Student: A tyrosine sits among the helices at this site on our target, a pentatricopeptide repeat-containing protein from a flowering plant.

The target sequence is: MLLYGCPPNVVTLLSLIDGYCRIGWVDHGLDLLHEMKARHVPANLYTFSVLISALCKSNRLQEAHNLLRLLKQSDIVPQSFVYNPVIDGYCKSGNIDEANALVAEMEEKGKPDKLTFTILIIGHCMKGRTPEAIGIFYRMLEAGCTPDDITIRTLSSCLLKAGMPSEASHIKETIFENQSTLLKKSYHESINSDKSIPVH

The starting nanobody is: EVQLVESGGGVVQPGGSLRLSCAASGFRIKYAHISWVRQAPGKGPEWVSSIVWKSGFEMYADSVKGRFTISRDNSKNTLYLQMNSLRPEDTALYYCAKDLIEFFSGRRSSQGTLVTVSS

In silico complex, binder last:
């Protein structure tokens, strides 16, 4: 064990942090991360993501957010998969403004992914922030991401509760048209890559 | 770089009309979900209206339905808000926004245009 005066290399420390997080000993993982920083040993993006996710699962959101800030002080550019657990935590605790601030921060050097859009749509719907949820939905489509059935049902229910039934119908029509367009593009591209097959 | 410049605000009596403009640069409004948002003195920001990418489908807050009309001129890359039957509670600083998350997080890139409805 590293506590017996035999200093482990970087790979061993990272493996121990991952192991501690998997068994729920998040504080032991945090102690090792702080020791690595004190020794000027760089942690990688995976290590931060494991610790941040473990803290979010333990309902220790502010500590997870503090780790995200620490990661930003390093040379590592945080990606959406590191941000998403913290954004989701803020949405579920009703702190939508904090979630929005994190998304704006992520967008300075990166892009939201499908999971980011899903988290934000559902979170804004749960807080009755219907116009924002609609805007996020269109951004999701613009980014080439297709909402899942849960997201579609949640957004539609939100619109109906807000007294916006024509908007709910338009969202469903937009999804149907988008899916039809993607199917037509996929078929057309398949046919074009084999010019011996007639296009009908 | 994305820029939005609002204009057309002013002082008007209750029941009057104004038309706001938002000149966009750095993107094509035809391909954007773009919105009007307002902020009354001492209050938080409030969504007013949006026009949807591609289809041009229009959406309105309940407080302005039937009185306000959103439109766009794609050749001028300009968004409009026609405001009729204005009320004192419509008094606010009006902004156009390409990204509502960015706007509500406080990362505004424009100054807005002031509408004052008073007798």
């Amino acid at each position: 064990m590293l506590l017996y005066g035999c200093p482990p290399n970087v790979v061993t420390l990272l493996s121990l942090i991952d192991g501690y997080c998997r068994i729920g000993w998040v504080d032991h993982g945090l102690d090792l991360l702080h020791e690595m920083k004190a020794r000027h040993v760089p942690a990688n993006l995976y290590t931060f993501s494991v610790l941040i996710s473990a803290l979010c699962k333990s309902n220790r959101l502010q500590e997870a957010h503090n780790l995200l800030r620490l990661l930003k002080q390093s040379d590592i550019v945080p990606q959406s998969f590191v941000y998403n657990p913290v954004i989701d935590g803020y949405c579920k605790s009703g702190n939508i403004d904090e979630a929005n601030a994190l998304v704006a921060e992520m967008e300075e050097k990166g892009k939201p992914d499908k999971l980011t859009f899903t988290i934000l749509i559902i979170g804004h719907c749960m807080k009755g922030r219907t116009p924002e949820a609609i805007g996020i939905f269109y951004r999701m489509l613009e980014a080439g991401c297709t909402p899942d059935d849960i997201t579609i049902r949640t957004l539609s229910s939100c619109l109906l509760k807000a007294g916006m039934p024509s908007e709910a119908s338009h969202i469903k029509e937009t999804i149907f048209e988008n899916q039809s367009t993607l199917l037509k593009k996929s078929y057309h591209e398949s046919i074009n890559s084999d010019k011996s097959i007639p296009v009908h | 770089e994305v820029q939005l410049v609002e204009s057309g605000g002013g002082v008007v009596q209750p029941g009057g009309s104004l038309r706001l403009s938002c000149a966009a640069s750095g993107f094509r409004i035809k391909y954007a979900h773009i919105s009007w948002v307002r902020q009354a003195p001492g209050k938080g920001p409030e969504w007013v209206s949006s026009i949807v990418w591609k289809s041009g489908f229009e959406m309105y807050a309940d407080s302005v339905k039937g009185r306000f009309t959103i439109s766009r001129d794609n050749s001028k890359n300009t968004l409009y808000l026609q405001m009729n039957s204005l009320r004192p509670e419509d008094t606010a600083l009006y902004y156009c926004a390409k990204d509502l998350i960015e706007f509500f997080s406080g990362r505004r890139s424009s100054q807005g245009t002031l509408v004052t409805v008073s007798s």

Tutor: That is target Tyr138, numbering each chain sequentially rather than by an antibody scheme. All structures and binding effects here are a model's plausible guesses, not measurements.

Student: Binder Asp99, in CDR3, forms a salt bridge with target Arg139 but lies near the like-charged Glu107. Is D99E predicted to be a poorer binder than the start?

Tutor: No, an equivalent one, so the start remains the current lead. Glutamate keeps the bridge, and escaping Glu107 apparently adds little.

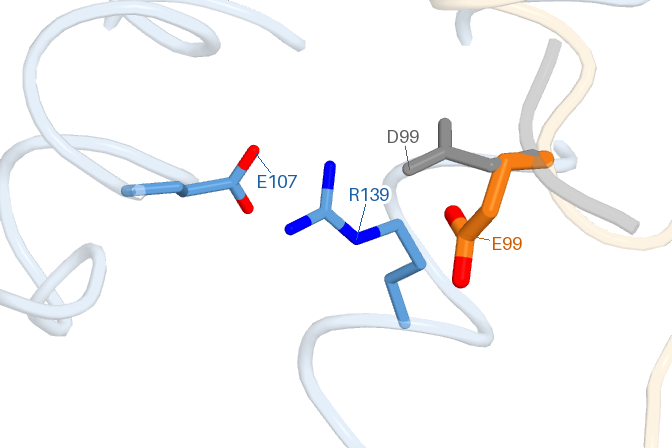
D99E beside target Glu107 and Arg139, with the old side chain gray, the new one orange and target residues blue. Throughout, dashed lines are the polar contacts of just the one model drawn; the discussion ignores those that don't recur across predictions.

Student: Binder Val52, in CDR2, rests against target Tyr138 and His170. What would you expect V52W to do to binding?

Tutor: Probably weaken it greatly. No reliable pose emerges; tryptophan may be too bulky for that space.

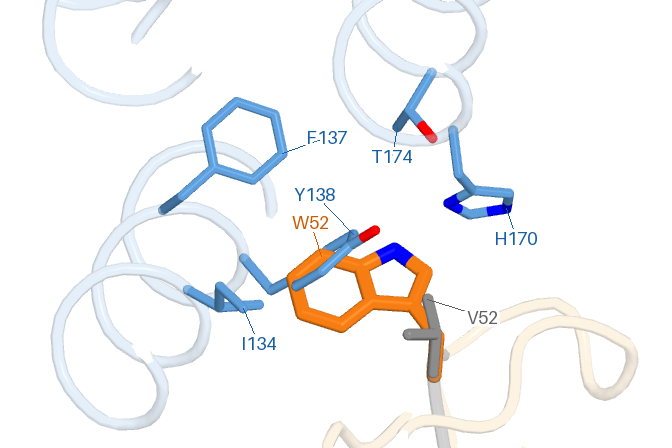
V52W laid onto the earlier pose, near target Ile134, Tyr138 and His170.

Student: Binder His33, in CDR1, touches target Gly135 and Tyr138. Might H33V bind more poorly?

Tutor: Yes, poorer binding is expected. Its placement is uncertain, but valine may be too short to reach that helix.

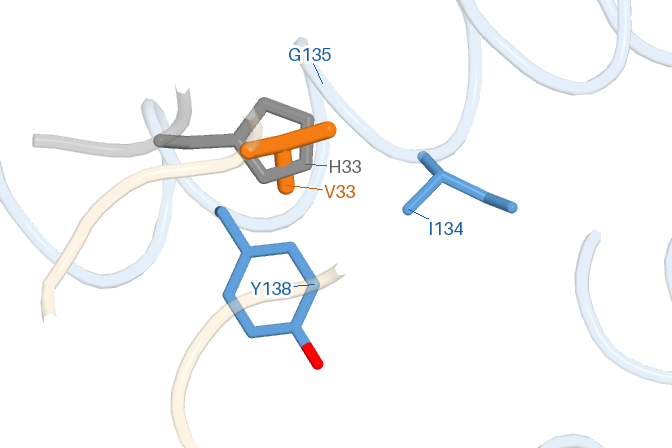
H33V with target Ile134, Gly135 and Tyr138.

Student: Binder Ser55, in CDR2, hydrogen-bonds to target His170. Is S55T a poorer binder?

Tutor: Yes, by prediction. Threonine keeps a hydroxyl, so its branching may be the trouble, though there is no dependable pose to check.

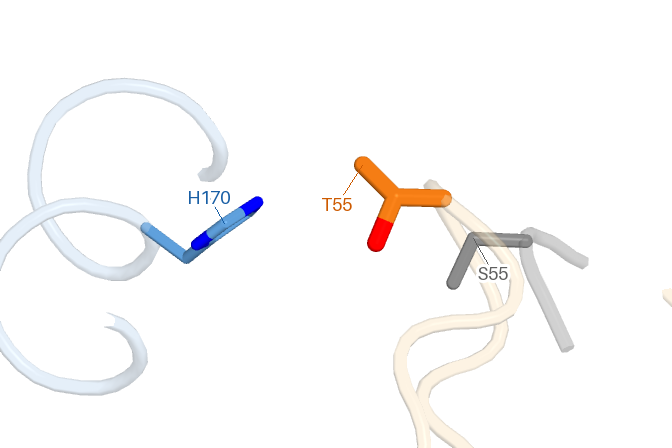
S55T with target His170.

Student: Binder Phe57, also in CDR2, lies against target Ser166, Glu167 and His170. What should F57N do?

Tutor: Probably weaken binding sharply. The model cannot place this variant confidently. A small polar amide presumably cannot replace the ring's broad surface.

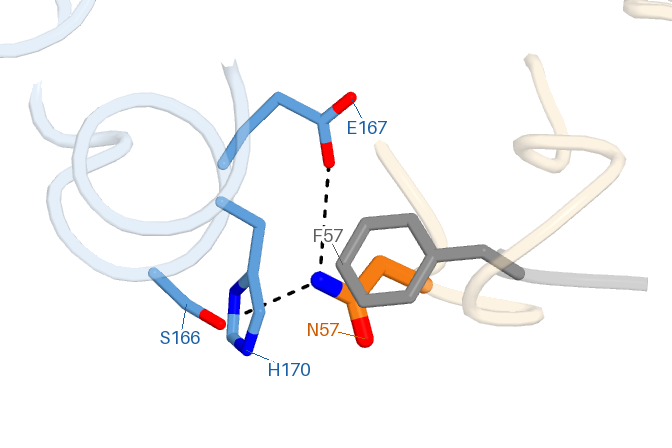
F57N with target Ser166, Glu167 and His170.

Student: Back at binder His33, against target Gly135 and Tyr138, might H33M bind more poorly?

Tutor: No; it is expected to bind far better, and becomes the current lead. Methionine keeps both contacts and adds target Ile134. Since valine fared badly, length and flexibility seem to matter beyond hydrophobicity alone.

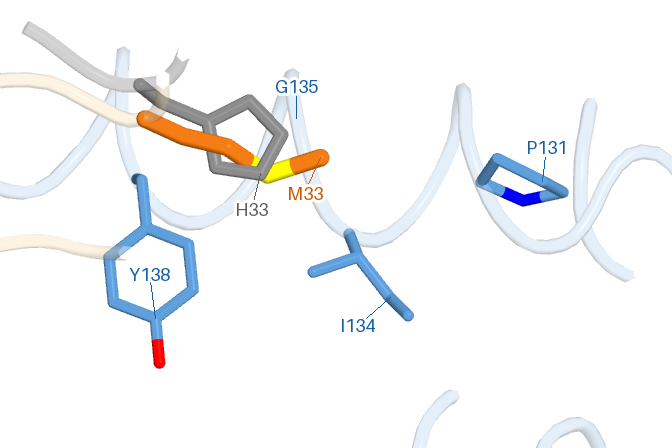
H33M with target Pro131, Ile134, Gly135 and Tyr138.

Student: With Met33 carried forward, is F57I, replacing the ring on target Ser166, Glu167 and His170, a poorer binder?

Tutor: Yes, a far poorer one in the model, with no trustworthy pose. A branched hydrophobe apparently cannot stand in for a flat aromatic face.

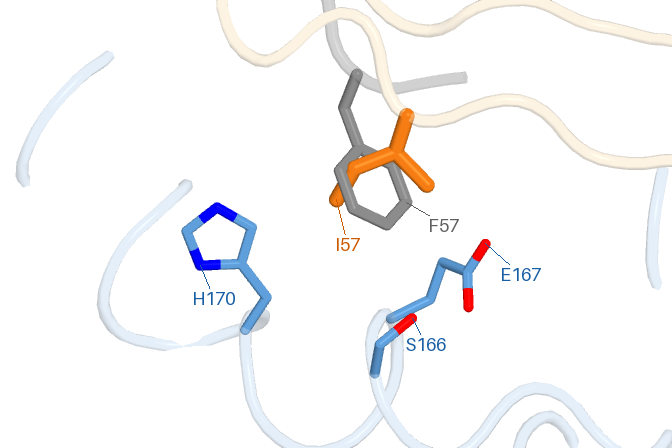
F57I with target Ser166, Glu167 and His170.

Student: Binder Leu100, in CDR3, nestles against target Pro131 and Glu132. What would you expect from L100H?

Tutor: Probably much weaker binding. The new contacts are unclear, but a rigid, polar ring may fit badly where leucine meets proline.

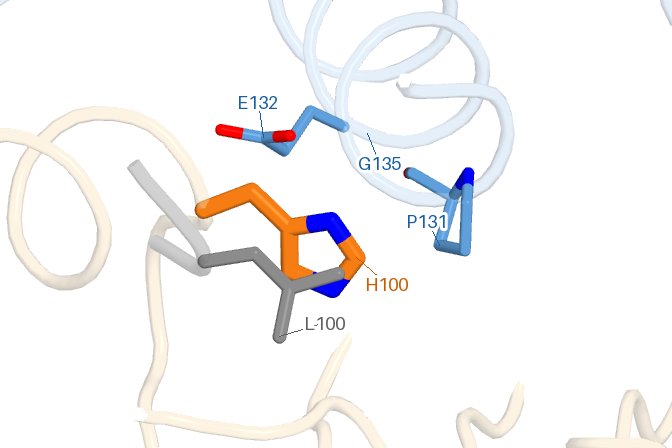
L100H with target Pro131, Glu132 and Gly135.

Student: Binder Ile29, in CDR1, makes no consistent target contact. Might I29S bind more poorly?

Tutor: No; better binding is predicted, and it joins H33M in the current lead. Ser29 meets target Glu142 and the pose shifts: binder Tyr31 gains target Tyr138, Leu141 and Thr174, while binder Ser55 loses its hydrogen bond. The smaller residue may let the loop settle against the target.

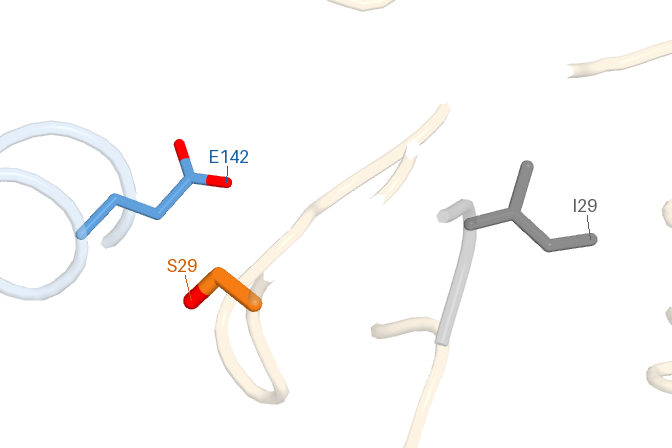
I29S with target Glu142, the old binder laid onto the new pose.

Student: Is L100G, removing the side chain on target Pro131 and Glu132, a poorer binder than this lead?

Tutor: Yes, it is modelled as poorer. Glycine only grazes target Glu132, Gly135 and Ile136. Binder Tyr31 loses target Tyr138, and binder Ile101 loses target His124 and Glu132, suggesting that leucine also steadies other contacts.

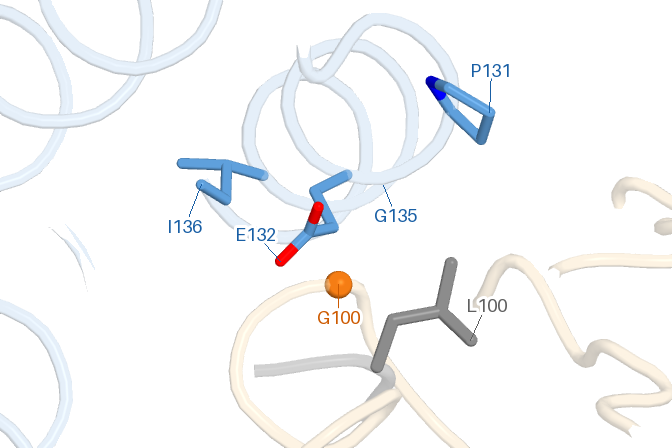
L100G with target Pro131, Glu132, Gly135 and Ile136.

Student: Binder Ser55 now just brushes target His170. What would S55E do to binding, if anything?

Tutor: Probably nothing, so serine stays. Glutamate restores a hydrogen bond to His170, perhaps worth little more than the bonds to water it replaces.

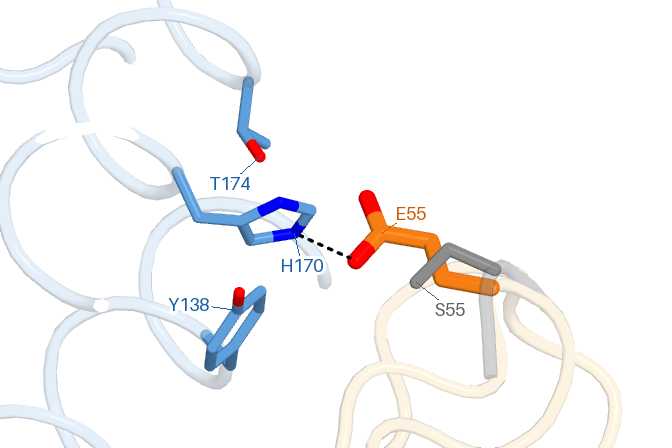
S55E with target Tyr138, His170 and Thr174.

Student: Binder Asp99 leans on target Arg139 and pairs with its charge. Might D99Q bind more poorly?

Tutor: No; similar binding is expected, and the current lead stands. Glutamine still touches Arg139 and hydrogen-bonds to it, so a neutral polar partner seems sufficient.

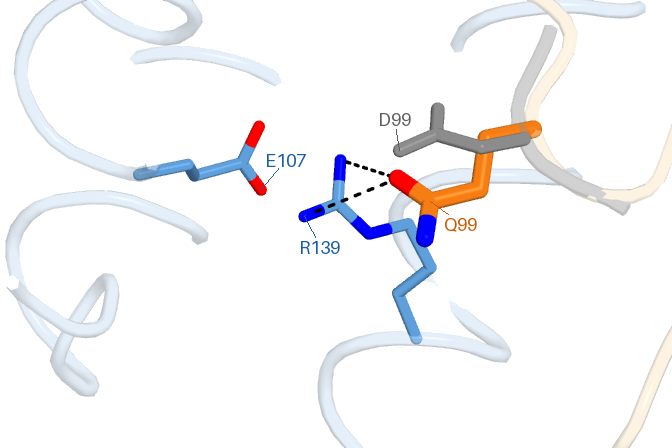
D99Q with target Glu107 and Arg139.

Student: Binder Ala32, in CDR1, scarcely reaches target Glu142. Is A32M a poorer binder?

Tutor: No, it is predicted to be equivalent, and is not kept. Methionine makes equally little contact. Binder Ser29 gains a hydrogen bond to Glu142 while binder Asp99 loses packing against target Arg139, changes that may cancel.

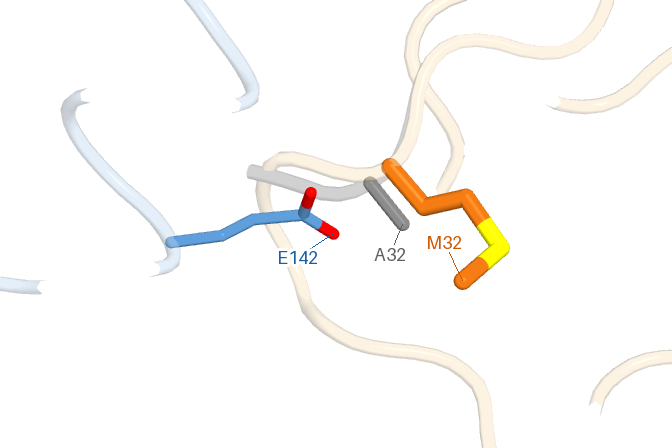
A32M with target Glu142.

Student: Binder Phe104, in CDR3, sits against target Glu132. How would you expect F104K to affect binding?

Tutor: Probably hardly at all, so phenylalanine remains. Lysine keeps the contact and adds a salt bridge, while binder Ile101 loses target His124. That loss, or the cost of taking water from the charges, may offset the bridge.

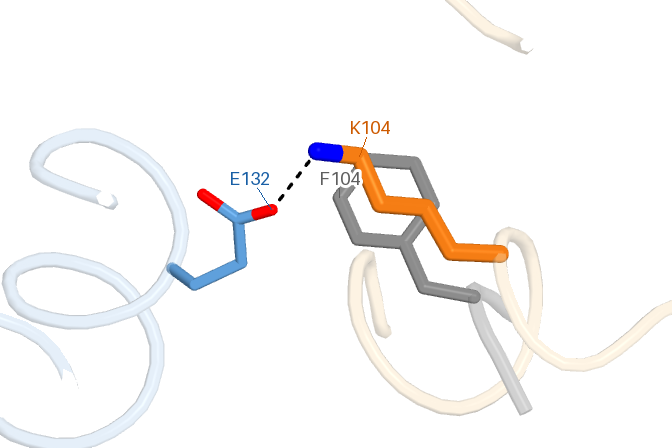
F104K with target Glu132.

Student: Binder Phe57 now covers target Glu167 and His170. Might F57G bind more poorly?

Tutor: Yes, weaker binding is expected. Glycine makes no lasting contact, and although binder Met59 picks up target Met164, that apparently cannot make up for the ring.

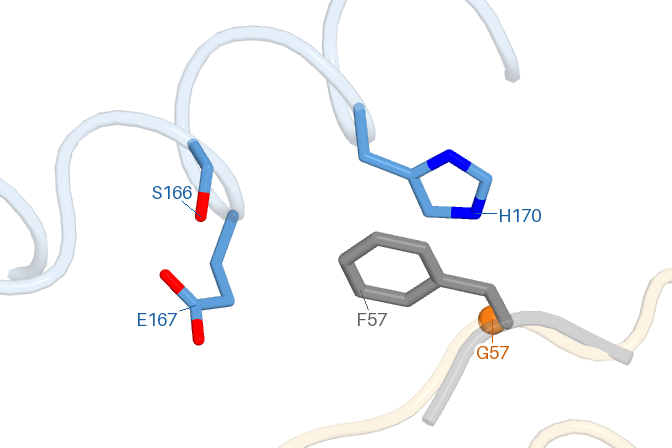
F57G with target Ser166, Glu167 and His170.

Student: Which design comes out best overall?

Tutor: H33M+I29S, predicted to bind far better than the start, with a confidently modelled interface.

Its sequence is: EVQLVESGGGVVQPGGSLRLSCAASGFRSKYAMISWVRQAPGKGPEWVSSIVWKSGFEMYADSVKGRFTISRDNSKNTLYLQMNSLRPEDTALYYCAKDLIEFFSGRRSSQGTLVTVSS

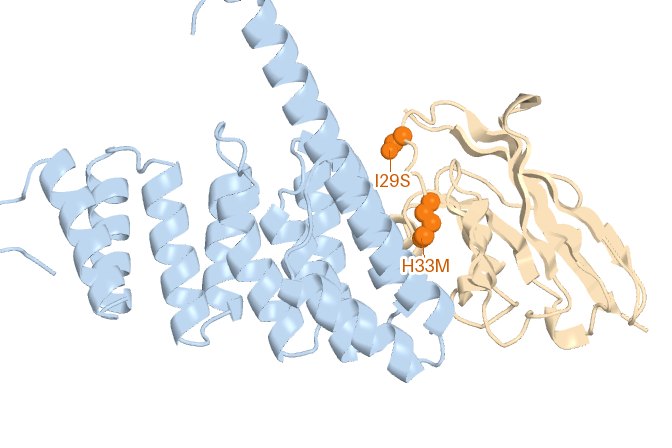
The whole final complex, target pale blue and binder pale orange, with the H33M+I29S side chains as orange spheres.

Student: So what does this target want from a binder?

Tutor: The predictions favor close packing around target Tyr138, supplied by binder Tyr31, Met33 and Val52. In the binder, they favor a long, flexible hydrophobe at 33, a compact residue at 52, and serine over isoleucine at 29, next to target Glu142. Binder position 57 does best with its aromatic ring over target Glu167 and His170, and position 100 with leucine against target Pro131 and Glu132.

Charge looks less decisive. Binder position 99 accepts aspartate, glutamate or glutamine, and neither an added hydrogen bond at 55 nor a salt bridge at 104 improves predicted binding. The predictions argue against tryptophan at 52, valine at 33, threonine at 55, histidine or glycine at 100, and giving up the ring at 57.